Engineer: The site on this bacterial DUF4258 domain-containing protein mixes charged side chains, many of them basic, with aromatic and aliphatic ones. How does a 75-residue minibinder satisfy the charges while covering the nonpolar surface?

The target is: MKITFSRHAKRRGKLYKISEEAVKNILERKNLSQGNHEIIEDIEGFKYPLKIVISVEKDIITVITNYPLKKGRKK

The starting binder is: SEEQERRMIERALRDFADMFREELENGNMSIEEMREEFEEFMAELMRRMPNVDPEEIRRLFRRGLEEVIREYEEN

Predicted complex (target, then binder):
Amino acid sequence: MKITFSRHAKRRGKLYKISEEAVKNILERKNLSQGNHEIIEDIEGFKYPLKIVISVEKDIITVITNYPLKKGRKK
Amino acid sequence: SEEQERRMIERALRDFADMFREELENGNMSIEEMREEFEEFMAELMRRMPNVDPEEIRRLFRRGLEEVIREYEEN
Repeated sequence: MKITFSRHAKRRGKLYKISEEAVKNILERKNLSQGNHEIIEDIEGFKYPLKIVISVEKDIITVITNYPLKKGRKK
Repeated sequence: SEEQERRMIERALRDFADMFREELENGNMSIEEMREEFEEFMAELMRRMPNVDPEEIRRLFRRGLEEVIREYEEN
């Protein structure tokens, strides 16, 4: 599986200091079917769970976006 | 399914609207930067979710963006 990051995901990750390696490690451990997925995962060093939106097409995973999922944001 | 993917887009858009409100209020992002981020995110979704009508994606993003800008300019 090849993992790539959209330009938008890179900007969001940089803003929130989300390591691309941490995201890759999460994705590599998952069994991901073809299509789109939302992944919510706790990461060491982050106060909030991380939301990762991906697209799987053949053997390529594209991270469409990633950002912290803060509790107050449900409202 | 197309319906599940549309809801995924709607949830992500709500999250981004909330994040952008905070970033604008804190001075961490300009309106122009927010527009660029919305457009890049929208373009990536249209590329990765071809089963969702691209015009519907545009309408959702335009509405969300306009709401954030209106609220920011009112304060």

Analyst: It presents its first two helices to the site. Every structure and binding change we discuss is a computational prediction, not an observation.

Engineer: Does R48A, in the binder's second helix, make it a weaker binder?

Analyst: No, predicted binding is about unchanged. Binder Arg48 lies against target Ser55, Thr62 and Ile64. Alanine keeps the Ile64 contact and makes a backbone hydrogen bond to target Asn36, while binder Glu44 loses touch with Ile64. The long side chain seems dispensable, but with no gain, Arg48 stays.

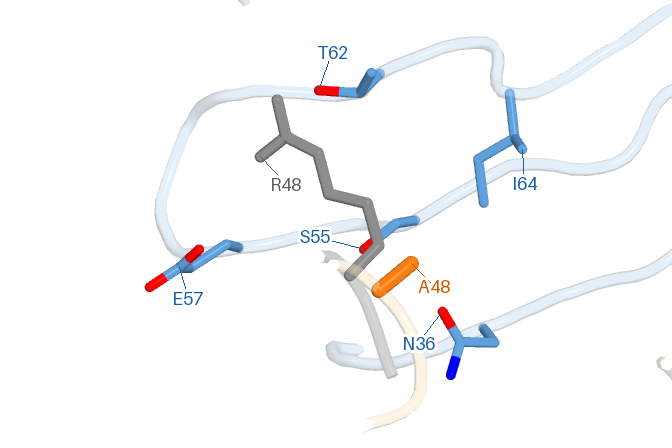
R48A near target Asn36, Ser55, Thr62 and Ile64, with the old side chain gray, the new one orange and target residues blue. Dashes in these pictures mark polar contacts in a single prediction; only those that persist from model to model count as bonds in the text.

Engineer: Would E23L, in the first helix, compromise the binder's hold?

Analyst: Yes, the predicted loss is large. Binder Glu23 forms a salt bridge with target Arg12 and a hydrogen bond with target Tyr16. A leucine side chain can do neither, and the mutant has no reliable modelled position on the target.

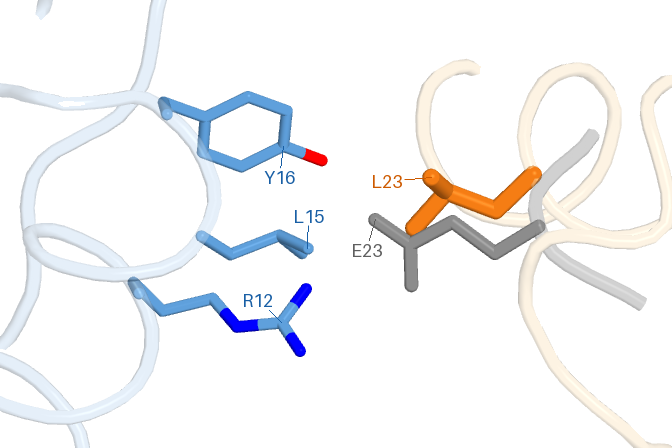
E23L beside target Arg12, Leu15 and Tyr16.

Engineer: Would E23N be a step backward?

Analyst: Yes, predicted binding worsens sharply. Asparagine is polar, but shorter and uncharged, and it only grazes target Arg12, Leu15 and Tyr16. Polarity alone appears insufficient.

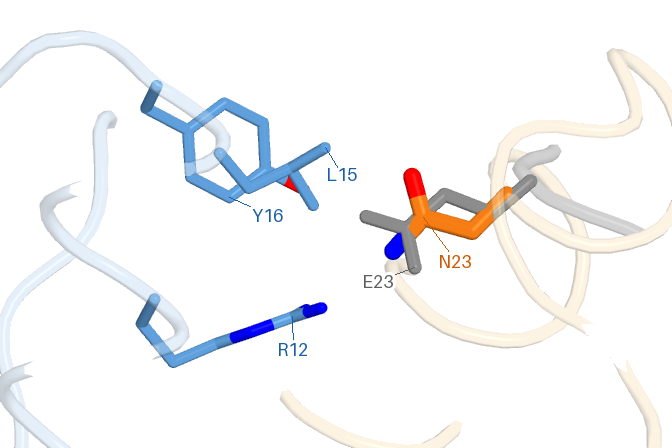
E23N beside target Arg12, Leu15 and Tyr16.

Engineer: Does E22L weaken binding?

Analyst: Yes, it is predicted to be weaker. Binder Glu22, in the first helix, pairs with Lys70 in a target loop. Leucine finds no lasting contact, so the salt bridge seems to be given up for nothing.

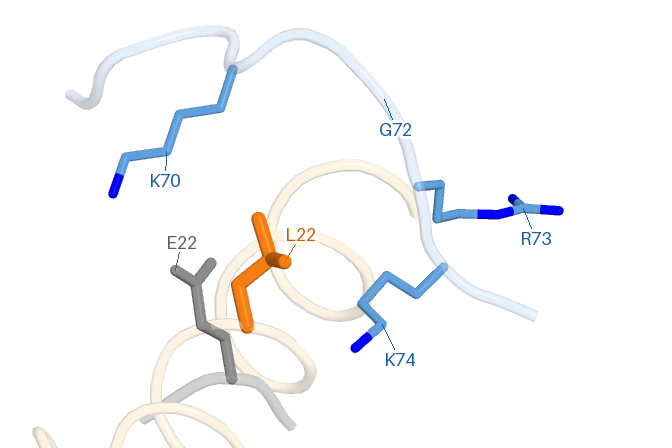
E22L near target Lys70, Arg73 and Lys74.

Engineer: Would D15N loosen the binder's grip?

Analyst: Yes, severely in the model. Binder Asp15, midway along the first helix, forms a salt bridge with target Lys51 and both hydrogen-bonds to and rests against target Tyr67. With asparagine, no dependable arrangement emerges. Since the shape is nearly the same, the missing charge is the likely cause.

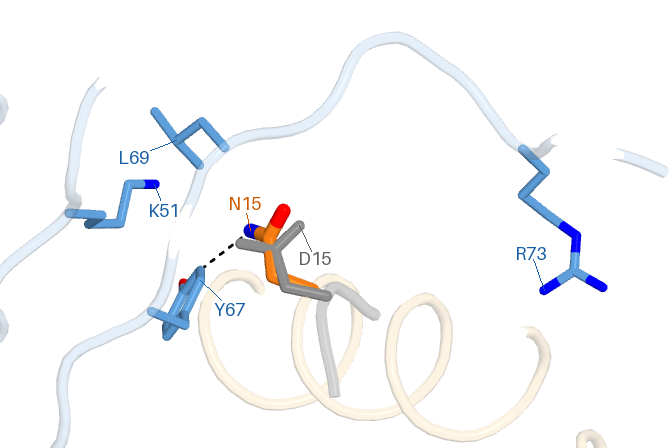
D15N near target Lys51 and Tyr67.

Engineer: Would M19L set the binder back?

Analyst: No, it is a predicted step forward. Binder Met19, in the first helix, sits against target Tyr16 and Tyr67. Leucine keeps both and also touches target Lys70. Its branched, less flexible side chain may fit the rings better. This mutant becomes the best design so far.

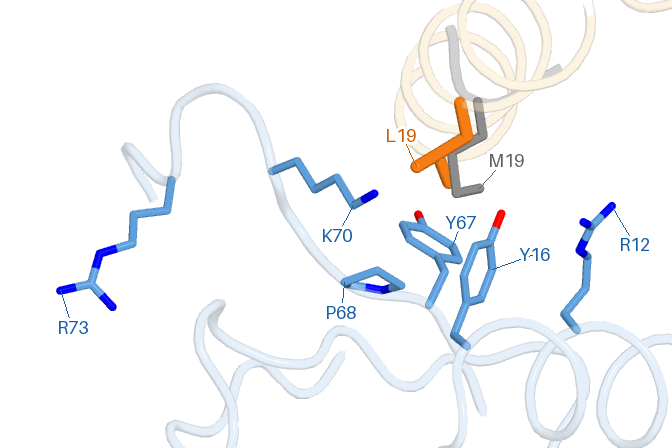
M19L among target Tyr16, Tyr67 and Lys70.

Engineer: Does adding L45M make it a weaker binder?

Analyst: No, a stronger one by prediction. Binder Leu45, in the second helix, hardly reaches target Ile64, whereas methionine settles against it. The longer nonpolar chain plausibly closes a gap. The best design so far now carries M19L/L45M.

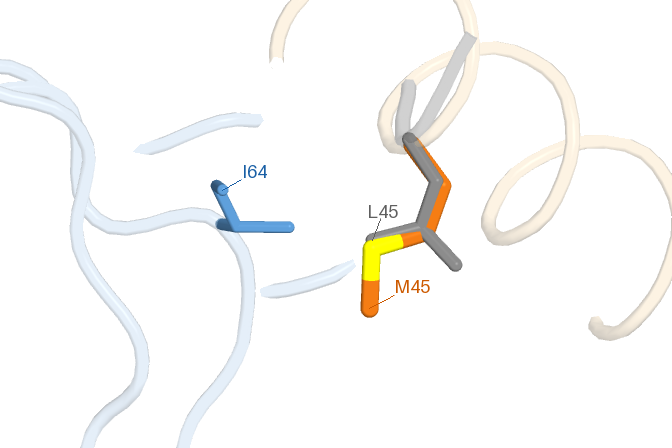
L45M beside target Ile64.

Engineer: Would R48H compromise that design's hold?

Analyst: Unlikely; the predicted hold stays about the same. In this design, binder Arg48 also has a backbone hydrogen bond to target Asn36 and a salt bridge with target Glu57. Histidine gives up the bridge, keeps the other contacts and adds a hydrogen bond to target Ser55. Binder Asp18 and Glu44 lose contact with target Lys71 and Ile64, respectively. The position again looks tolerant, and Arg48 remains.

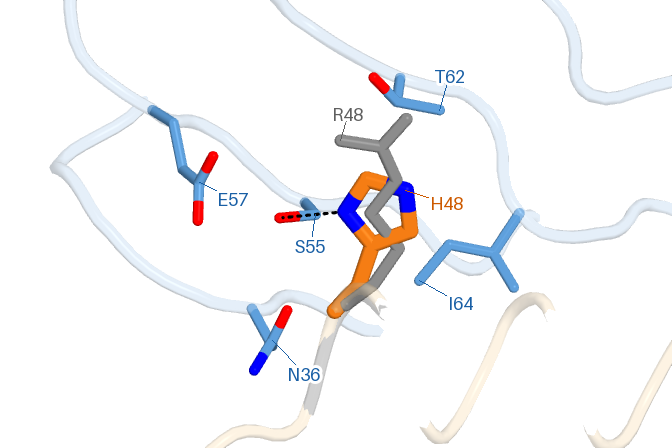
R48H near target Asn36, Ser55, Glu57, Thr62 and Ile64.

Engineer: Would E37D be a step backward?

Analyst: No, more like standing still in the predictions. Binder Glu37, in the second helix, forms salt bridges with target Arg11 and Arg12. The shorter aspartate keeps the Arg12 bridge, leans on Arg11 and hydrogen-bonds to target His8. That looks like an even trade, and the replacement is not adopted here.

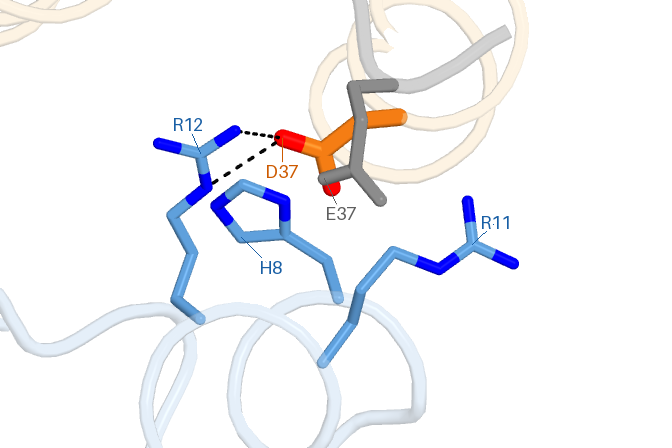
E37D beside target His8, Arg11 and Arg12.

Engineer: Does E23T weaken the best design so far?

Analyst: Yes, computed binding is weaker. Short, neutral threonine loses the salt bridge to target Arg12 and the hydrogen bond to target Tyr16, and only brushes that area. Neighbors shift too: binder Leu19 leaves target Lys70, and binder Glu37 exchanges its bridge to target Arg11 for contact with target His8 and Arg12.

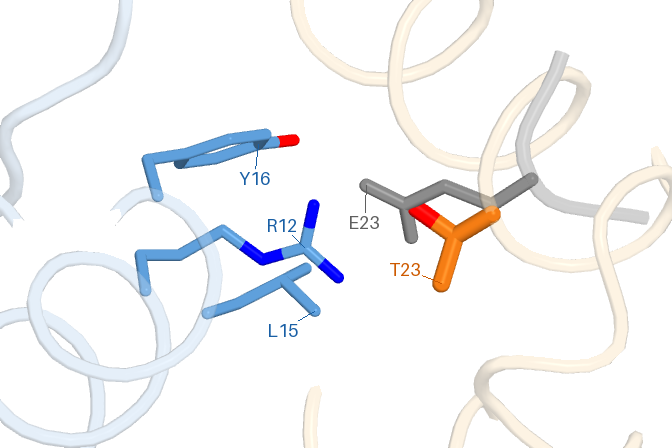
E23T beside target Arg12, Leu15 and Tyr16.

Engineer: Would E23Q compromise the hold?

Analyst: Yes, the model expects it to loosen. Glutamine has glutamate's length, yet it too scarcely meets target Arg12, Leu15 and Tyr16. Binder Asp18 also loses its salt bridge with target Lys71. Every replacement at binder position 23 removes the negative charge and fares worse, which suggests that charge matters more than reach alone.

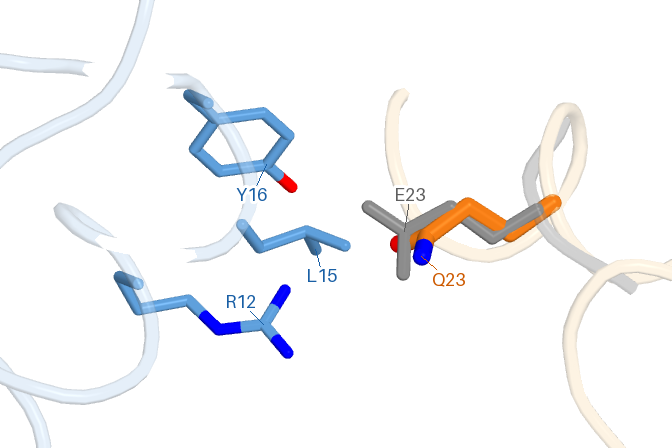
E23Q beside target Arg12, Leu15 and Tyr16.

Engineer: Would E44K/R48P set the binder back?

Analyst: Yes, a long way by prediction. Binder Glu44 lies against target Ser6 and Ile64, one helical turn from binder Arg48, and the mutant yields no trustworthy complex. Lysine brings positive charge toward a basic site, and proline may distort the helix. Either could be responsible, since they arrive together.

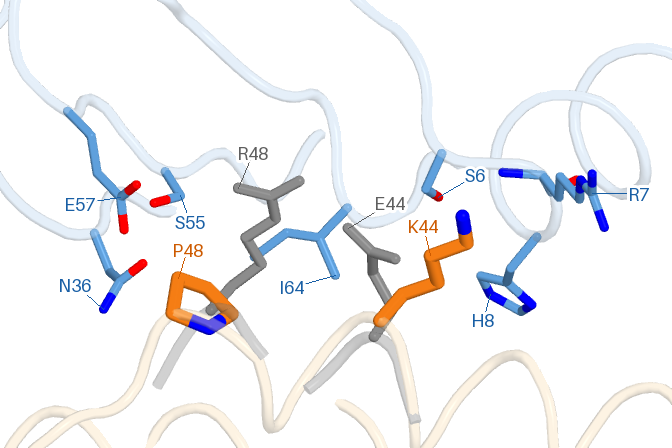
E44K/R48P laid onto the earlier design's pose, near target Ser6, Asn36, Ser55, Glu57 and Ile64.

Engineer: Does M8Y make it a weaker binder?

Analyst: Yes, much weaker in the model. Binder Met8, in the first helix, rests on the target strand at Asn36, His37 and Glu38. With tyrosine, the binder's placement becomes uncertain. A bulky, rigid ring may not fit where flexible methionine does.

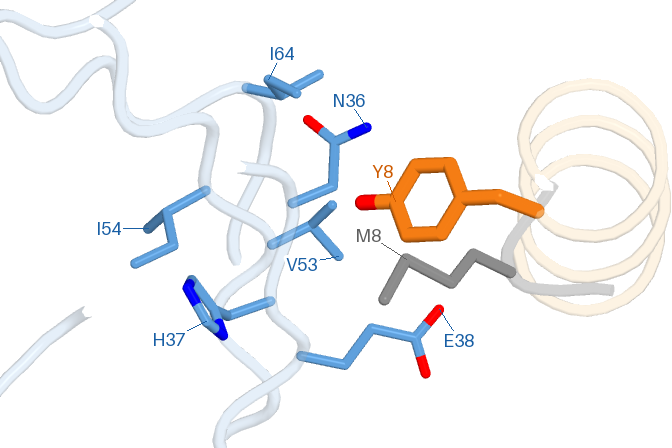
M8Y near target Asn36, His37, Glu38 and Val53.

Engineer: Would D15L/F20Y compromise the hold?

Analyst: Yes, the expected loss is large, and no convincing binding mode remains. Leucine removes binder Asp15's polar links to target Lys51 and Tyr67. Tyrosine adds a hydroxyl to binder Phe20, which lies against target Arg12. Given D15N, losing the acid could be enough, so F20Y cannot be judged separately.

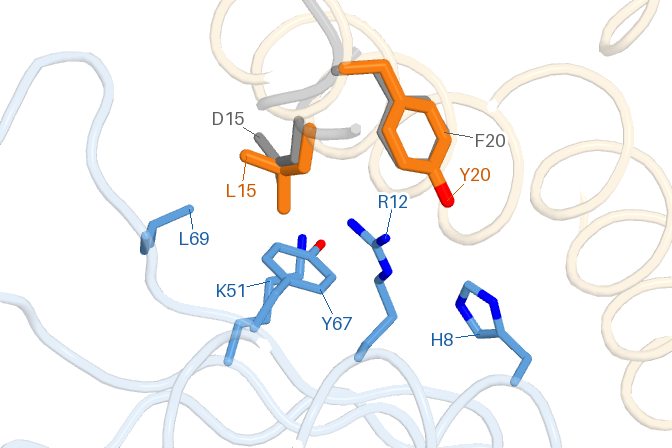
D15L/F20Y laid onto the earlier design's pose, near target Arg12, Lys51 and Tyr67.

Engineer: Would E37L be a step backward?

Analyst: Yes, predicted binding falls steeply. Leucine touches target His8 and Arg11 and makes a backbone hydrogen bond to His8, but the salt bridges to target Arg11 and Arg12 are gone. Binder Phe16 also pulls away from target Arg12, Thr65 and Tyr67. New contacts, including a bridge from binder Glu36 to Arg11, evidently do not compensate. Since aspartate is tolerated, the position seems to need an acid.

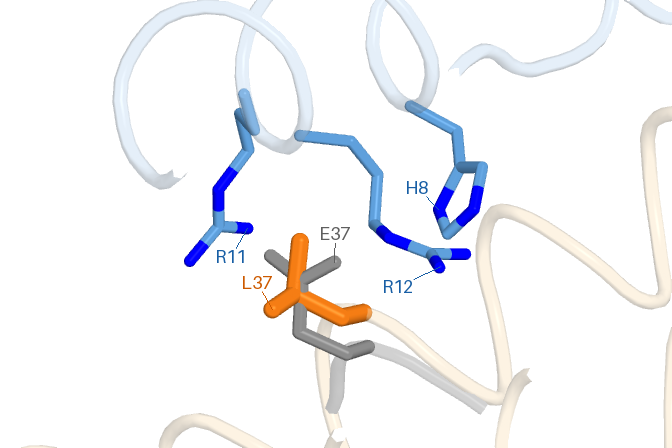
E37L beside target His8, Arg11 and Arg12.

Engineer: Does F16V/E37D weaken binding?

Analyst: No, it is predicted to strengthen it. Binder Phe16, in the first helix, touches target His8, Arg12, Thr65 and Tyr67, while valine keeps only Tyr67. Binder Asp37 again hydrogen-bonds to His8 and pairs with Arg12. Binder Glu23 now nestles against target Leu15 and Tyr16, and binder Glu36 gains a salt bridge with target Arg11.

E37D alone makes little difference, which points to F16V or to the combination. Removing the ring may let the neighbors seat better, though the contacts do not settle that. Both replacements join the best design so far.

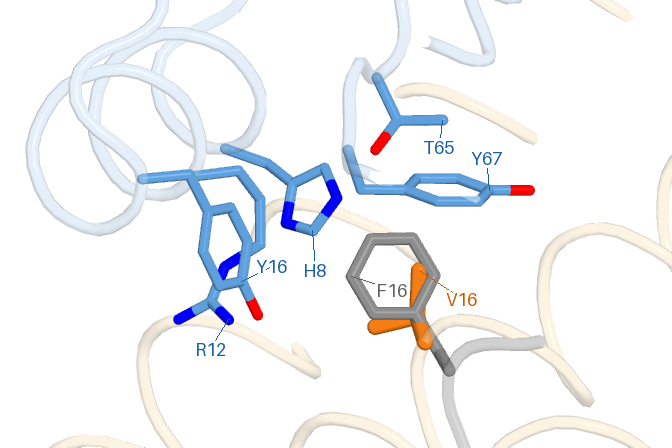
F16V near target His8, Arg12, Thr65 and Tyr67.

Engineer: Would R47K compromise the hold?

Analyst: Unlikely; the predicted hold is about the same. Neither arginine nor lysine at this second-helix position keeps in contact with the target, and the charge is conserved. Binder Arg47 stays.

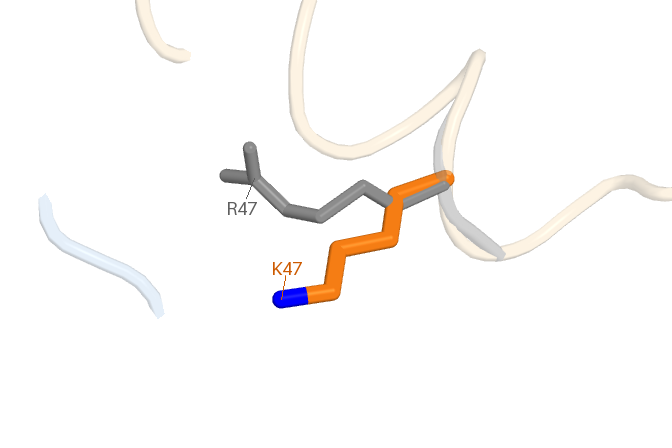
R47K, with no target residue close enough to be drawn.

Engineer: Which design comes out best overall?

Analyst: The one carrying F16V/M19L/E37D/L45M, which has a confidently modelled interface and is predicted to bind far better than the start.

Its sequence is: SEEQERRMIERALRDVADLFREELENGNMSIEEMREDFEEFMAEMMRRMPNVDPEEIRRLFRRGLEEVIREYEEN

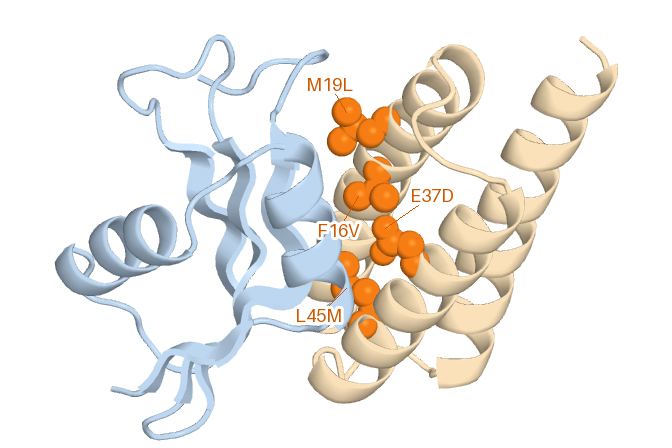
The whole final complex, with the target pale blue, the binder pale orange and the side chains that differ from the start as orange spheres.

Engineer: What does this target want from a binder?

Analyst: The predictions favor acids facing its basic residues: binder Asp15 at target Lys51, Glu22 at Lys70, Glu23 at Arg12, and aspartate or glutamate at position 37, also by Arg12. Neutral replacements at these positions lower predicted binding, even the similarly shaped amides at 15 and 23.

Between the charges, they favor well-fitted nonpolar side chains: binder Met8 on the strand around target His37, Leu19 against target Tyr16 and Tyr67, and Met45 reaching target Ile64. Binder Val16, together with Asp37, shows that a smaller side chain with fewer contacts can be preferred.

Binder position 47 tolerates lysine, and 48 tolerates alanine or histidine. The predictions argue against tyrosine at 8, against combining Lys44 with Pro48, and above all against giving up the acids that pair with the target's lysines and arginines.